# Designing an antibody Fv against fatty acid-binding protein homolog 8-like from Diadema

Target sequence: MGQSSSRFEGRWIFVDGENYEEYLQDLGVSPSMIAVYTSHPPYLQVEIRGKNVTVRSWKKGTEPKEMTFTIGQPFLYSAHGFKEVKIAEVVVDTLVVRAVETEVEGSPKWSNMAAIEAGYLIQTYTSLKNSVTCRRRFRAASREEWDAFVRQNE

Starting Fv, numbered sequentially along each chain: VH: EVQLVESGGGLIQPGGSLRLSCSASEFTISDYIMTWVRQAPGKGLEWVSIILKSGVTDYADSVKGRFSISRDDSRNTLYLQMNSLRAEDTAVYYCARARRYFIGGEYVTALDIWGQGTMVTVSS VL: QSALTQPPSASGSPGQSVTISCTGTRSDLEYGTAVSWYQQHPGKAPKLIISEDSKRPSGVPARFSGSKSGNRASLTVSGLQTEDEADYYCSSSGFDTFRIVFGTGTKVTVL

The two are predicted to dock like this:
Amino acid sequence: MGQSSSRFEGRWIFVDGENYEEYLQDLGVSPSMIAVYTSHPPYLQVEIRGKNVTVRSWKKGTEPKEMTFTIGQPFLYSAHGFKEVKIAEVVVDTLVVRAVETEVEGSPKWSNMAAIEAGYLIQTYTSLKNSVTCRRRFRAASREEWDAFVRQNE
Amino acid sequence: EVQLVESGGGLIQPGGSLRLSCSASEFTISDYIMTWVRQAPGKGLEWVSIILKSGVTDYADSVKGRFSISRDDSRNTLYLQMNSLRAEDTAVYYCARARRYFIGGEYVTALDIWGQGTMVTVSS
Amino acid sequence: QSALTQPPSASGSPGQSVTISCTGTRSDLEYGTAVSWYQQHPGKAPKLIISEDSKRPSGVPARFSGSKSGNRASLTVSGLQTEDEADYYCSSSGFDTFRIVFGTGTKVTVL
Repeated sequence: MGQSSSRFEGRWIFVDGENYEEYLQDLGVSPSMIAVYTSHPPYLQVEIRGKNVTVRSWKKGTEPKEMTFTIGQPFLYSAHGFKEVKIAEVVVDTLVVRAVETEVEGSPKWSNMAAIEAGYLIQTYTSLKNSVTCRRRFRAASREEWDAFVRQNE
Repeated sequence: EVQLVESGGGLIQPGGSLRLSCSASEFTISDYIMTWVRQAPGKGLEWVSIILKSGVTDYADSVKGRFSISRDDSRNTLYLQMNSLRAEDTAVYYCARARRYFIGGEYVTALDIWGQGTMVTVSS
Repeated sequence: QSALTQPPSASGSPGQSVTISCTGTRSDLEYGTAVSWYQQHPGKAPKLIISEDSKRPSGVPARFSGSKSGNRASLTVSGLQTEDEADYYCSSSGFDTFRIVFGTGTKVTVL
């Protein structure tokens, strides 16, 4: 019951996705910032030590972002110009990141899920305003592939 | 009346420890974000620590690792444990109640109830 | 750690207006964070007088007004009275943090 989170560990290169712009619109992101968020594909490194998870994310032309959290413990999650207290749990084979009772009244709410499907990392984001869901798909990369990819996308 | 009352201040030598208490009347502290703010003599306000409704905490860099905020919901009391005290920690310490909300495209933080403060003096 | 910058002092005669600026970085004031203002009389605790950039809590006189544009916020005290002599602090929270930032403080003197 808790050790299956290790399947998410690794280096992940963006392949494709759908509905990301529609999700951002529903969440309340401005058109100018939607253009920024959709301009380049992301790539991720997930590192897991026990229940501690570190997610590093990169996008061409930006500083890398890093988030560290402990599965089962509340933490501050900031994304898309919004912030919310969330908790990460592993349910069966899915990493679910859900809002804990709001610390900020009236803020936009969203949920995140991560699962492994056919060797791909699938991120699902849902804006809770109108239940608009997007999906982003990543493939695993070896260290060698990753280093080459990063050099090309600096 | 809605009120916060601090206690536990006093004179302490550098390296010592002290625990401040903040008792709340006519509201439940776990329903709110609670903070500690300090003011050195003749100086401005400095945020020290925060505890969220969920129990998540954060600290100013100047006190991180030395100070610990906590609350006891059964006593409706907020605490600040201060260890390894230094002369620069000399200040009046206020507890304050905060609200955070998102309205009109902006995040608001407002400290709407303050205690009268308790003085901590760290003499070398 | 960042701080919001205020002038150290401001003054006016009774009945005049005094405006106090509060300037921060883009992430402190511009990126969707509202400013609050606090008044502190000597020997007393601070009191919230403005939230949401411009909203007065119940009991705060209408002569106190606030505004924000870009990385700059302002508190104006119109119709200045002797009891308005106090220290004034702006405050906000950073975009990606629950931390609270206070301004450097402004002493208002009524002449």

Every structure and binding effect described here is a computer prediction, not a measurement.

## The third loops and CDR-H2

Round 1 puts isoleucine in place of heavy-chain Arg99, lysine in place of heavy-chain Tyr107 and tyrosine in place of light-chain Phe95. Arg99 forms a salt bridge with target Glu105, Tyr107 rests on target Phe82, Lys83 and Val104, and Phe95 meets target Gly81 and Lys83. Here's the takeaway: predicted binding deteriorates sharply. No reliable complex emerges. Lysine beside target Lys83 may be repelled, but the mutations cannot be separated.

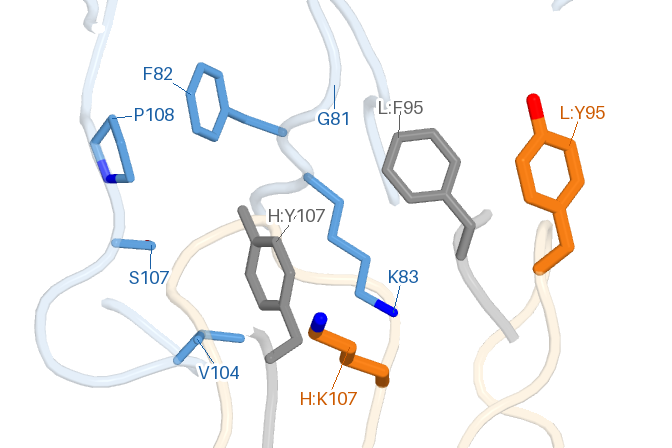
Light-chain Tyr95 and heavy-chain Lys107 overlaid on the earlier pose near target Gly81, Phe82 and Lys83, with old side chains gray, new ones orange and target residues blue. In every panel, a dashed line is a polar contact in that particular model; the text counts only contacts that most of the models share.

Round 2 tries threonine in place of heavy-chain Leu52, which lies against target Glu103. As a result, predicted affinity is neither gained nor lost. Threonine keeps the contact and adds a hydrogen bond, which perhaps only repays the cost of shedding water.

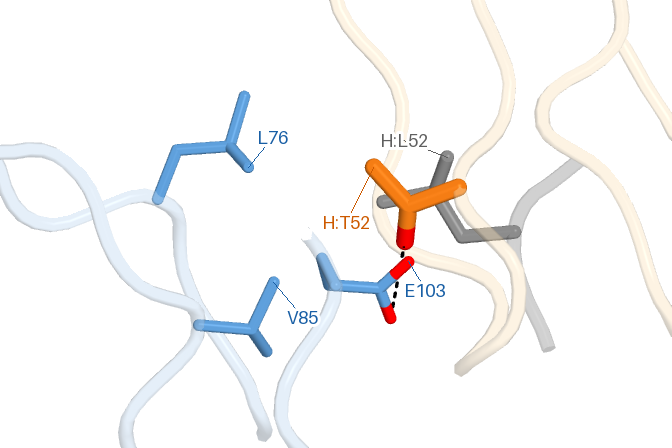
Threonine in place of heavy-chain Leu52, near target Val85 and Glu103.

Round 3 tests arginine in place of heavy-chain Lys53, which touches target Glu103 and bonds to it through its backbone. When you put arginine here, predicted affinity holds. It adds a salt bridge to Glu103 and a hydrogen bond to the target's Thr102 backbone, yet the starting design remains the running best.

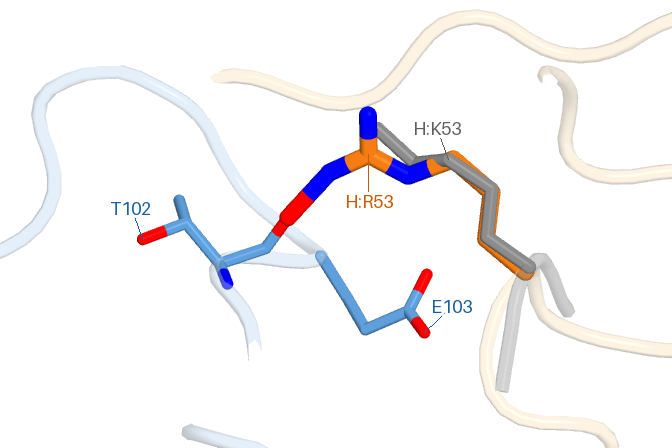
Arginine in place of heavy-chain Lys53, beside target Thr102 and Glu103.

Round 4 combines serine in place of heavy-chain Phe102, glutamate in place of light-chain Phe95 and glutamine in place of light-chain Thr97. Phe102 covers target Phe82, Ser107 and Pro108, while the other two bond to target Lys83 through their backbones. Probably, this leaves the binder holding the target far less tightly. The model cannot place it reliably, perhaps because two aromatic rings are gone.

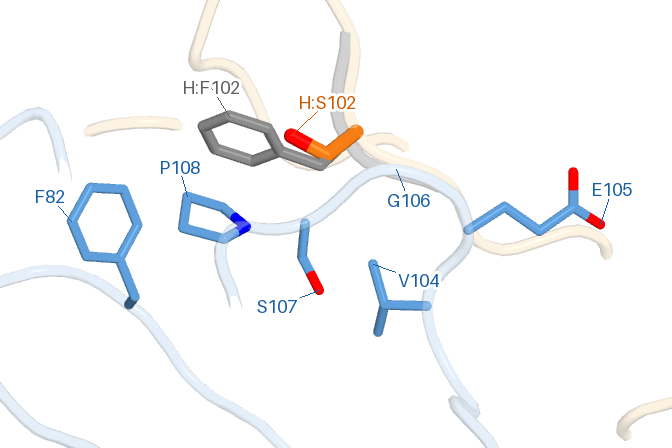
Serine in place of heavy-chain Phe102, overlaid on the earlier pose near target Phe82 and Pro108.

Round 5 brings threonine in place of heavy-chain Leu52, alanine in place of heavy-chain Ser54 and aspartate in place of light-chain Ser93. Leu52 touches target Glu103, Ser54 hydrogen-bonds to it, and Ser93 grazes target Lys83. Relative to the running best, the trio is predicted to be highly beneficial for binding, and all three carry forward.

Asp93 forms a salt bridge with Lys83. Ala54 keeps the backbone bond to Glu103 and nestles against target Pro74, while heavy-chain Arg99 loses its salt bridge. Since Thr52 alone is neutral, the gain probably comes from the other two or from the combination.

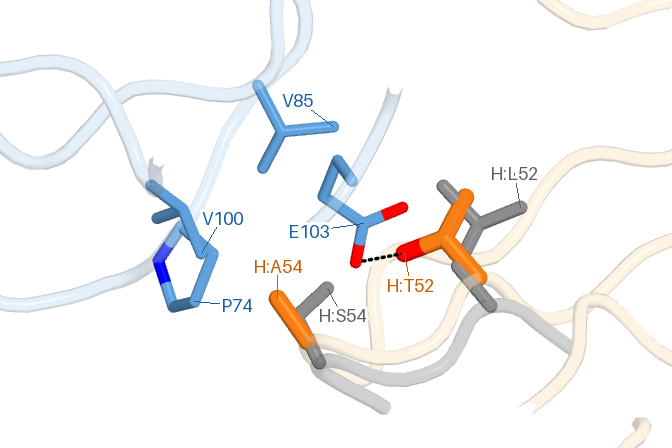
Heavy-chain Ala54 and Thr52 replacing serine and leucine, near target Pro74, Val85 and Glu103.

## Around target Phe82, Lys83 and Val104

Round 6 puts isoleucine in place of heavy-chain Phe102, phenylalanine in place of light-chain Gly94 and isoleucine in place of light-chain Thr97. Phe102 covers target Phe82 and Gly106 to Pro108, and the light-chain pair make backbone bonds to target Lys83. Bottom line: poorer predicted binding. The pose shifts, both bonds disappear, and Ile102 misses Phe82. Added bulk may crowd CDR-L3 away from Lys83.

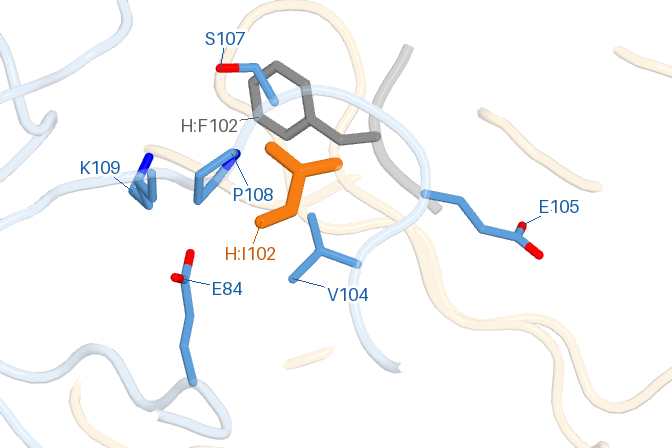
Isoleucine in place of heavy-chain Phe102 near target Glu105 and Pro108, with the old binder overlaid on the new pose.

Round 7 tries methionine in place of heavy-chain Arg100, which leans on target Val104. Here's the takeaway: predicted binding holds steady, and Arg100 stays. Methionine keeps that contact and makes a backbone bond with target Glu105, suggesting that a long side chain serves here with or without charge.

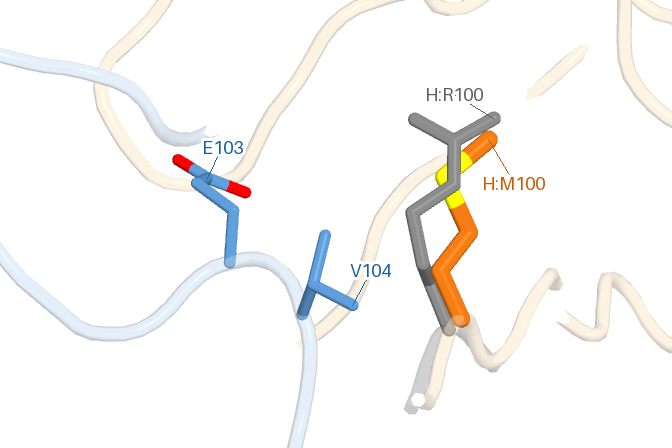
Methionine in place of heavy-chain Arg100, beside target Glu103 and Val104.

Round 8 tests serine in place of heavy-chain Tyr107, which contacts target Phe82, Lys83, Val104 and Ser107 and hydrogen-bonds to the Lys83 backbone. As a result, much predicted affinity is lost. Serine still hydrogen-bonds to Lys83 but makes none of the ring's other contacts, so a hydroxyl alone is apparently not enough.

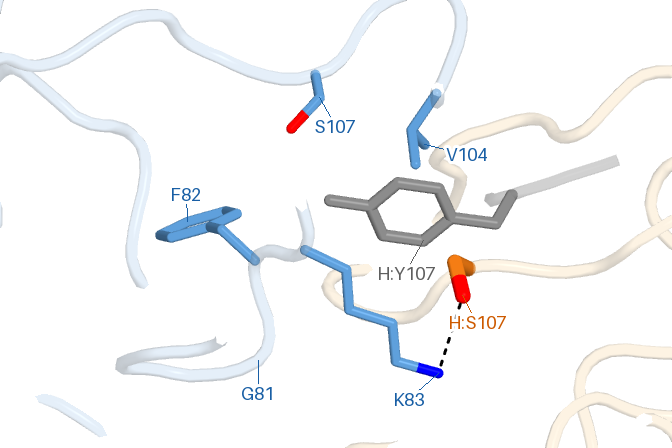
Serine in place of heavy-chain Tyr107, near target Phe82, Lys83 and Val104.

Round 9 puts tryptophan in place of light-chain Asp93, the salt-bridge partner of target Lys83. When you make this mutation, predicted affinity falls steeply. No dependable pose results. Tryptophan removes the charge and adds considerable bulk, and either could be responsible.

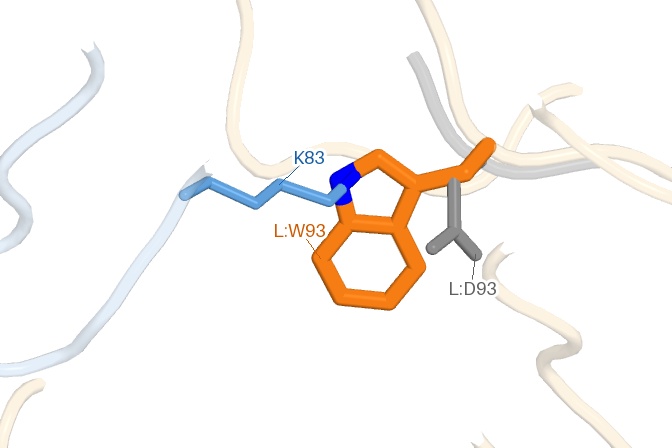
Tryptophan in place of light-chain Asp93, overlaid on the earlier pose beside target Lys83.

Round 10 combines leucine in place of heavy-chain Thr52, proline in place of heavy-chain Phe102 and glutamine in place of light-chain Arg99. Thr52 brushes target Val85 and Glu103, Phe102 pairs backbones with target Glu105, and this arginine has no lasting contact. Probably, the set leaves the binder attached far less tightly. Its placement is uncertain. Proline is a suspect, lacking both the aromatic ring and a backbone NH.

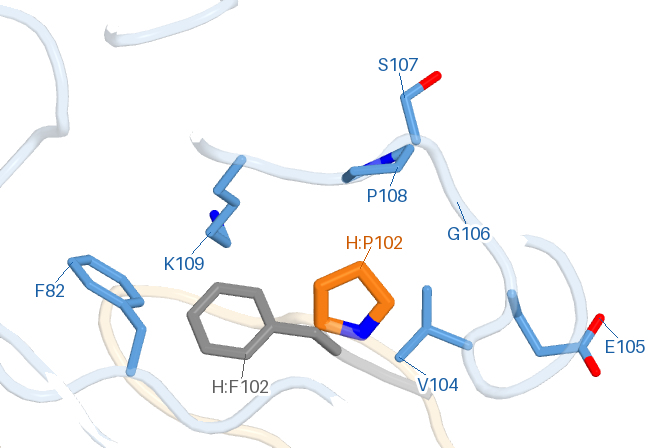
Proline in place of heavy-chain Phe102, with target Phe82, Glu105 and Pro108.

Round 11 brings asparagine in place of heavy-chain Lys53, alanine in place of heavy-chain Val56 and arginine in place of light-chain Phe98. Lys53 bonds to target Thr102 and Glu103, Val56 touches target Pro74, Phe75 and Val85, and Phe98 spans target Leu76, Lys83 to Val85, and Val104. Relative to the running best, these are likely very detrimental to binding. No trustworthy complex forms, plausibly because a smaller residue and a charged one cover this largely nonpolar patch poorly.

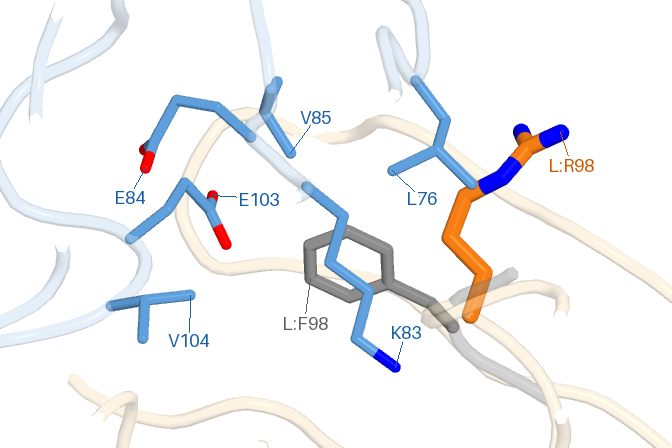
Arginine in place of light-chain Phe98, overlaid on the earlier pose near target Leu76, Lys83 and Val85.

Round 12 tries glutamate in place of heavy-chain Phe102, whose ring sits against target Phe82 and Pro108. Bottom line: much poorer predicted binding. The model finds no convincing arrangement. This single mutation shows that the position matters, probably because a carboxylate cannot replace the ring's nonpolar surface.

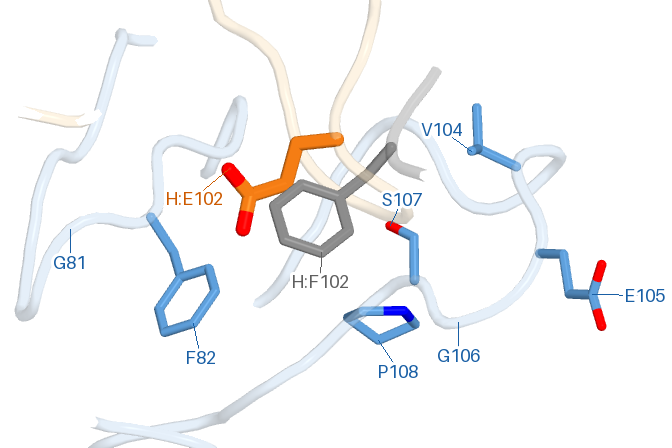
Glutamate in place of heavy-chain Phe102, with target Phe82, Glu105 and Pro108.

Round 13 changes the heavy chain, with lysine in place of Thr52, leucine in place of Phe102 and tryptophan in place of Tyr107. Thr52 lightly touches target Val85 and Glu103, and both rings meet target Phe82 and Ser107. Here's the takeaway: predicted binding deteriorates greatly. The pose is unresolved. Shape may matter as well as hydrophobicity at the ring positions, although the lysine could equally be at fault.

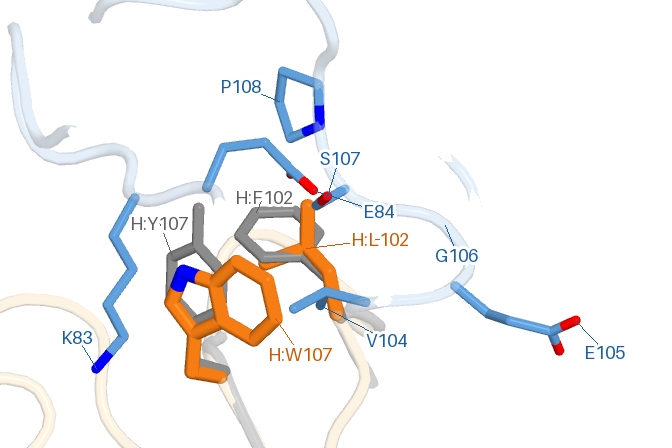
Heavy-chain Trp107 and Leu102 overlaid on the earlier pose near target Lys83, Val104 and Pro108.

## Contacts from CDR-H2, CDR-L3 and neighboring loops

Round 14 tests glutamate in place of heavy-chain Ala54, which touches target Pro74 and makes a backbone bond to target Glu103. As a result, predicted affinity is lost. Both interactions go, leaving only glancing contacts. A longer, acidic side chain probably fits badly beside Glu103.

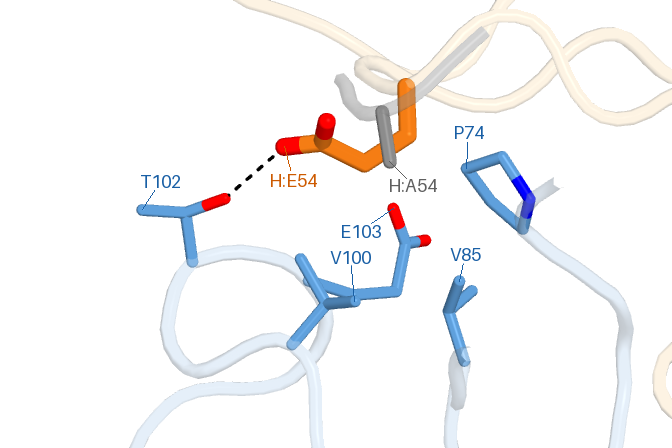
Glutamate in place of heavy-chain Ala54, near target Pro74 and Glu103.

Round 15 puts glutamate in place of light-chain Asp96, which touches and hydrogen-bonds to target Ser78. When you put this mutation into the binder, predicted affinity rises, giving a new running best. Glu96 forms a salt bridge with target Lys65, lies along Ser78, Ala79 and Gly81, and hydrogen-bonds to the backbone of His80 and Gly81. The charge is unchanged, so the extra methylene's reach is the likely reason.

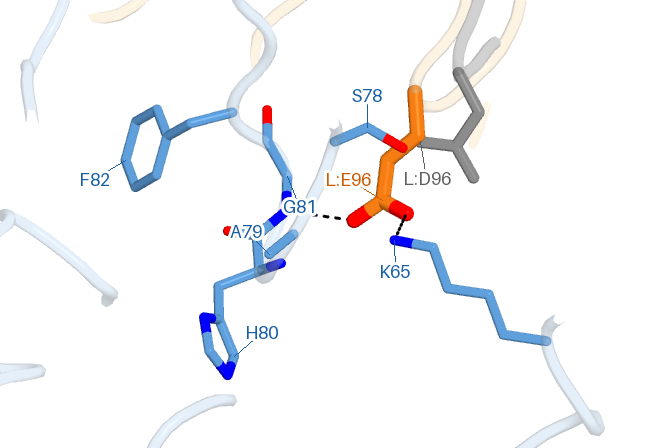
Glutamate in place of light-chain Asp96, with target Lys65 and Ser78 to Phe82.

Round 16 tries tyrosine in place of light-chain Phe95, which now only skims target Gly81. Probably, this leaves the binder holding the target just as tightly, and Phe95 stays. Tyrosine makes no lasting contact, which points to the heavy-chain mutations as the likelier trouble in round 1.

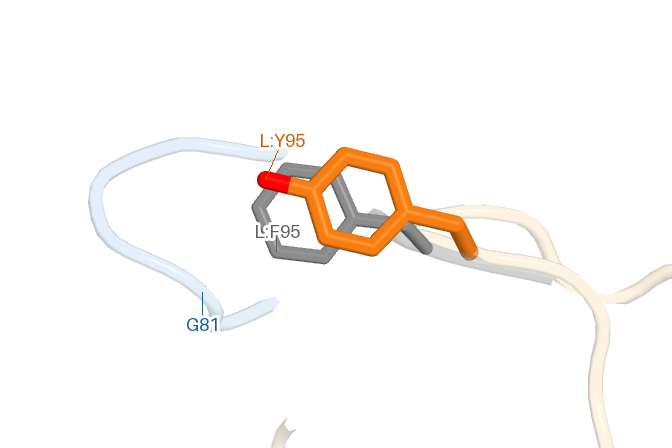
Tyrosine in place of light-chain Phe95, near target Gly81.

Round 17 changes the heavy chain, with threonine in place of Ile33, threonine in place of Val56 and arginine in place of Phe102. Ile33 grazes target Glu103, Val56 meets target Pro74, Phe75 and Val85, and Phe102 covers target Phe82 and Gly106 to Pro108. Relative to the running best, the set is likely very detrimental to binding. Thr33 loses touch, and Thr56 trades Val85 for Leu76. Arg102 bonds to the backbone of target Leu27 and Gly28 but abandons Phe82. Lost nonpolar contact may explain the drop, though no mutation is isolated.

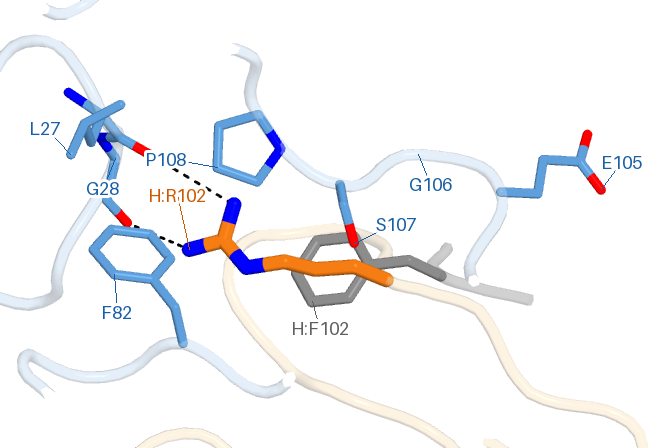
Arginine in place of heavy-chain Phe102, with target Leu27, Gly28, Phe82 and Pro108.

## What this target wants

The best design is that of round 15, with heavy-chain Thr52 and Ala54 and light-chain Asp93 and Glu96. It is predicted to bind far better than the start, in a confidently modelled complex.

Final sequence: VH: EVQLVESGGGLIQPGGSLRLSCSASEFTISDYIMTWVRQAPGKGLEWVSIITKAGVTDYADSVKGRFSISRDDSRNTLYLQMNSLRAEDTAVYYCARARRYFIGGEYVTALDIWGQGTMVTVSS VL: QSALTQPPSASGSPGQSVTISCTGTRSDLEYGTAVSWYQQHPGKAPKLIISEDSKRPSGVPARFSGSKSGNRASLTVSGLQTEDEADYYCSSDGFETFRIVFGTGTKVTVL

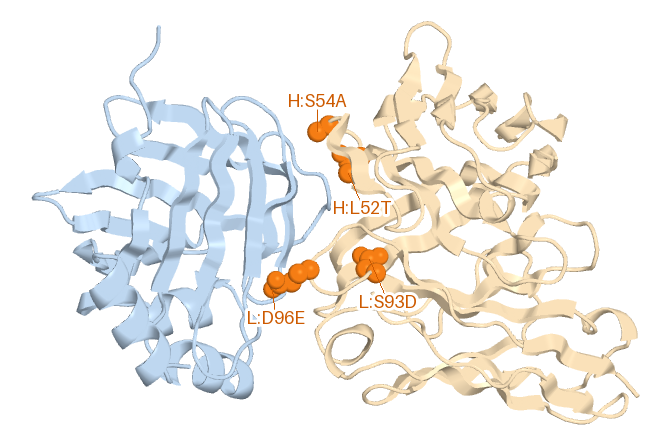
The final complex, with the target pale blue, the binder pale orange and side chains that differ from the start as orange spheres.

The predictions favor an aromatic center, with heavy-chain Phe102 and Tyr107 against target Phe82 and the Val104 to Pro108 loop. Heavy-chain Val56 and light-chain Phe98 extend the nonpolar contact around target Val85, though neither is tested alone. Light-chain acids suit the target's lysines: Asp93 for Lys83, and the longer Glu96 for Lys65. Beside target Glu103, a small residue at heavy-chain 54 is favored.

Heavy-chain 52, 53 and 100 and light-chain 95 tolerate the single mutations that are predicted neutral here, even where new hydrogen bonds appear. The predictions argue against losing either central ring, placing an acid at heavy-chain 54 or 102, and adding bulk where light-chain 93, and possibly 94 and 97, approach target Lys83.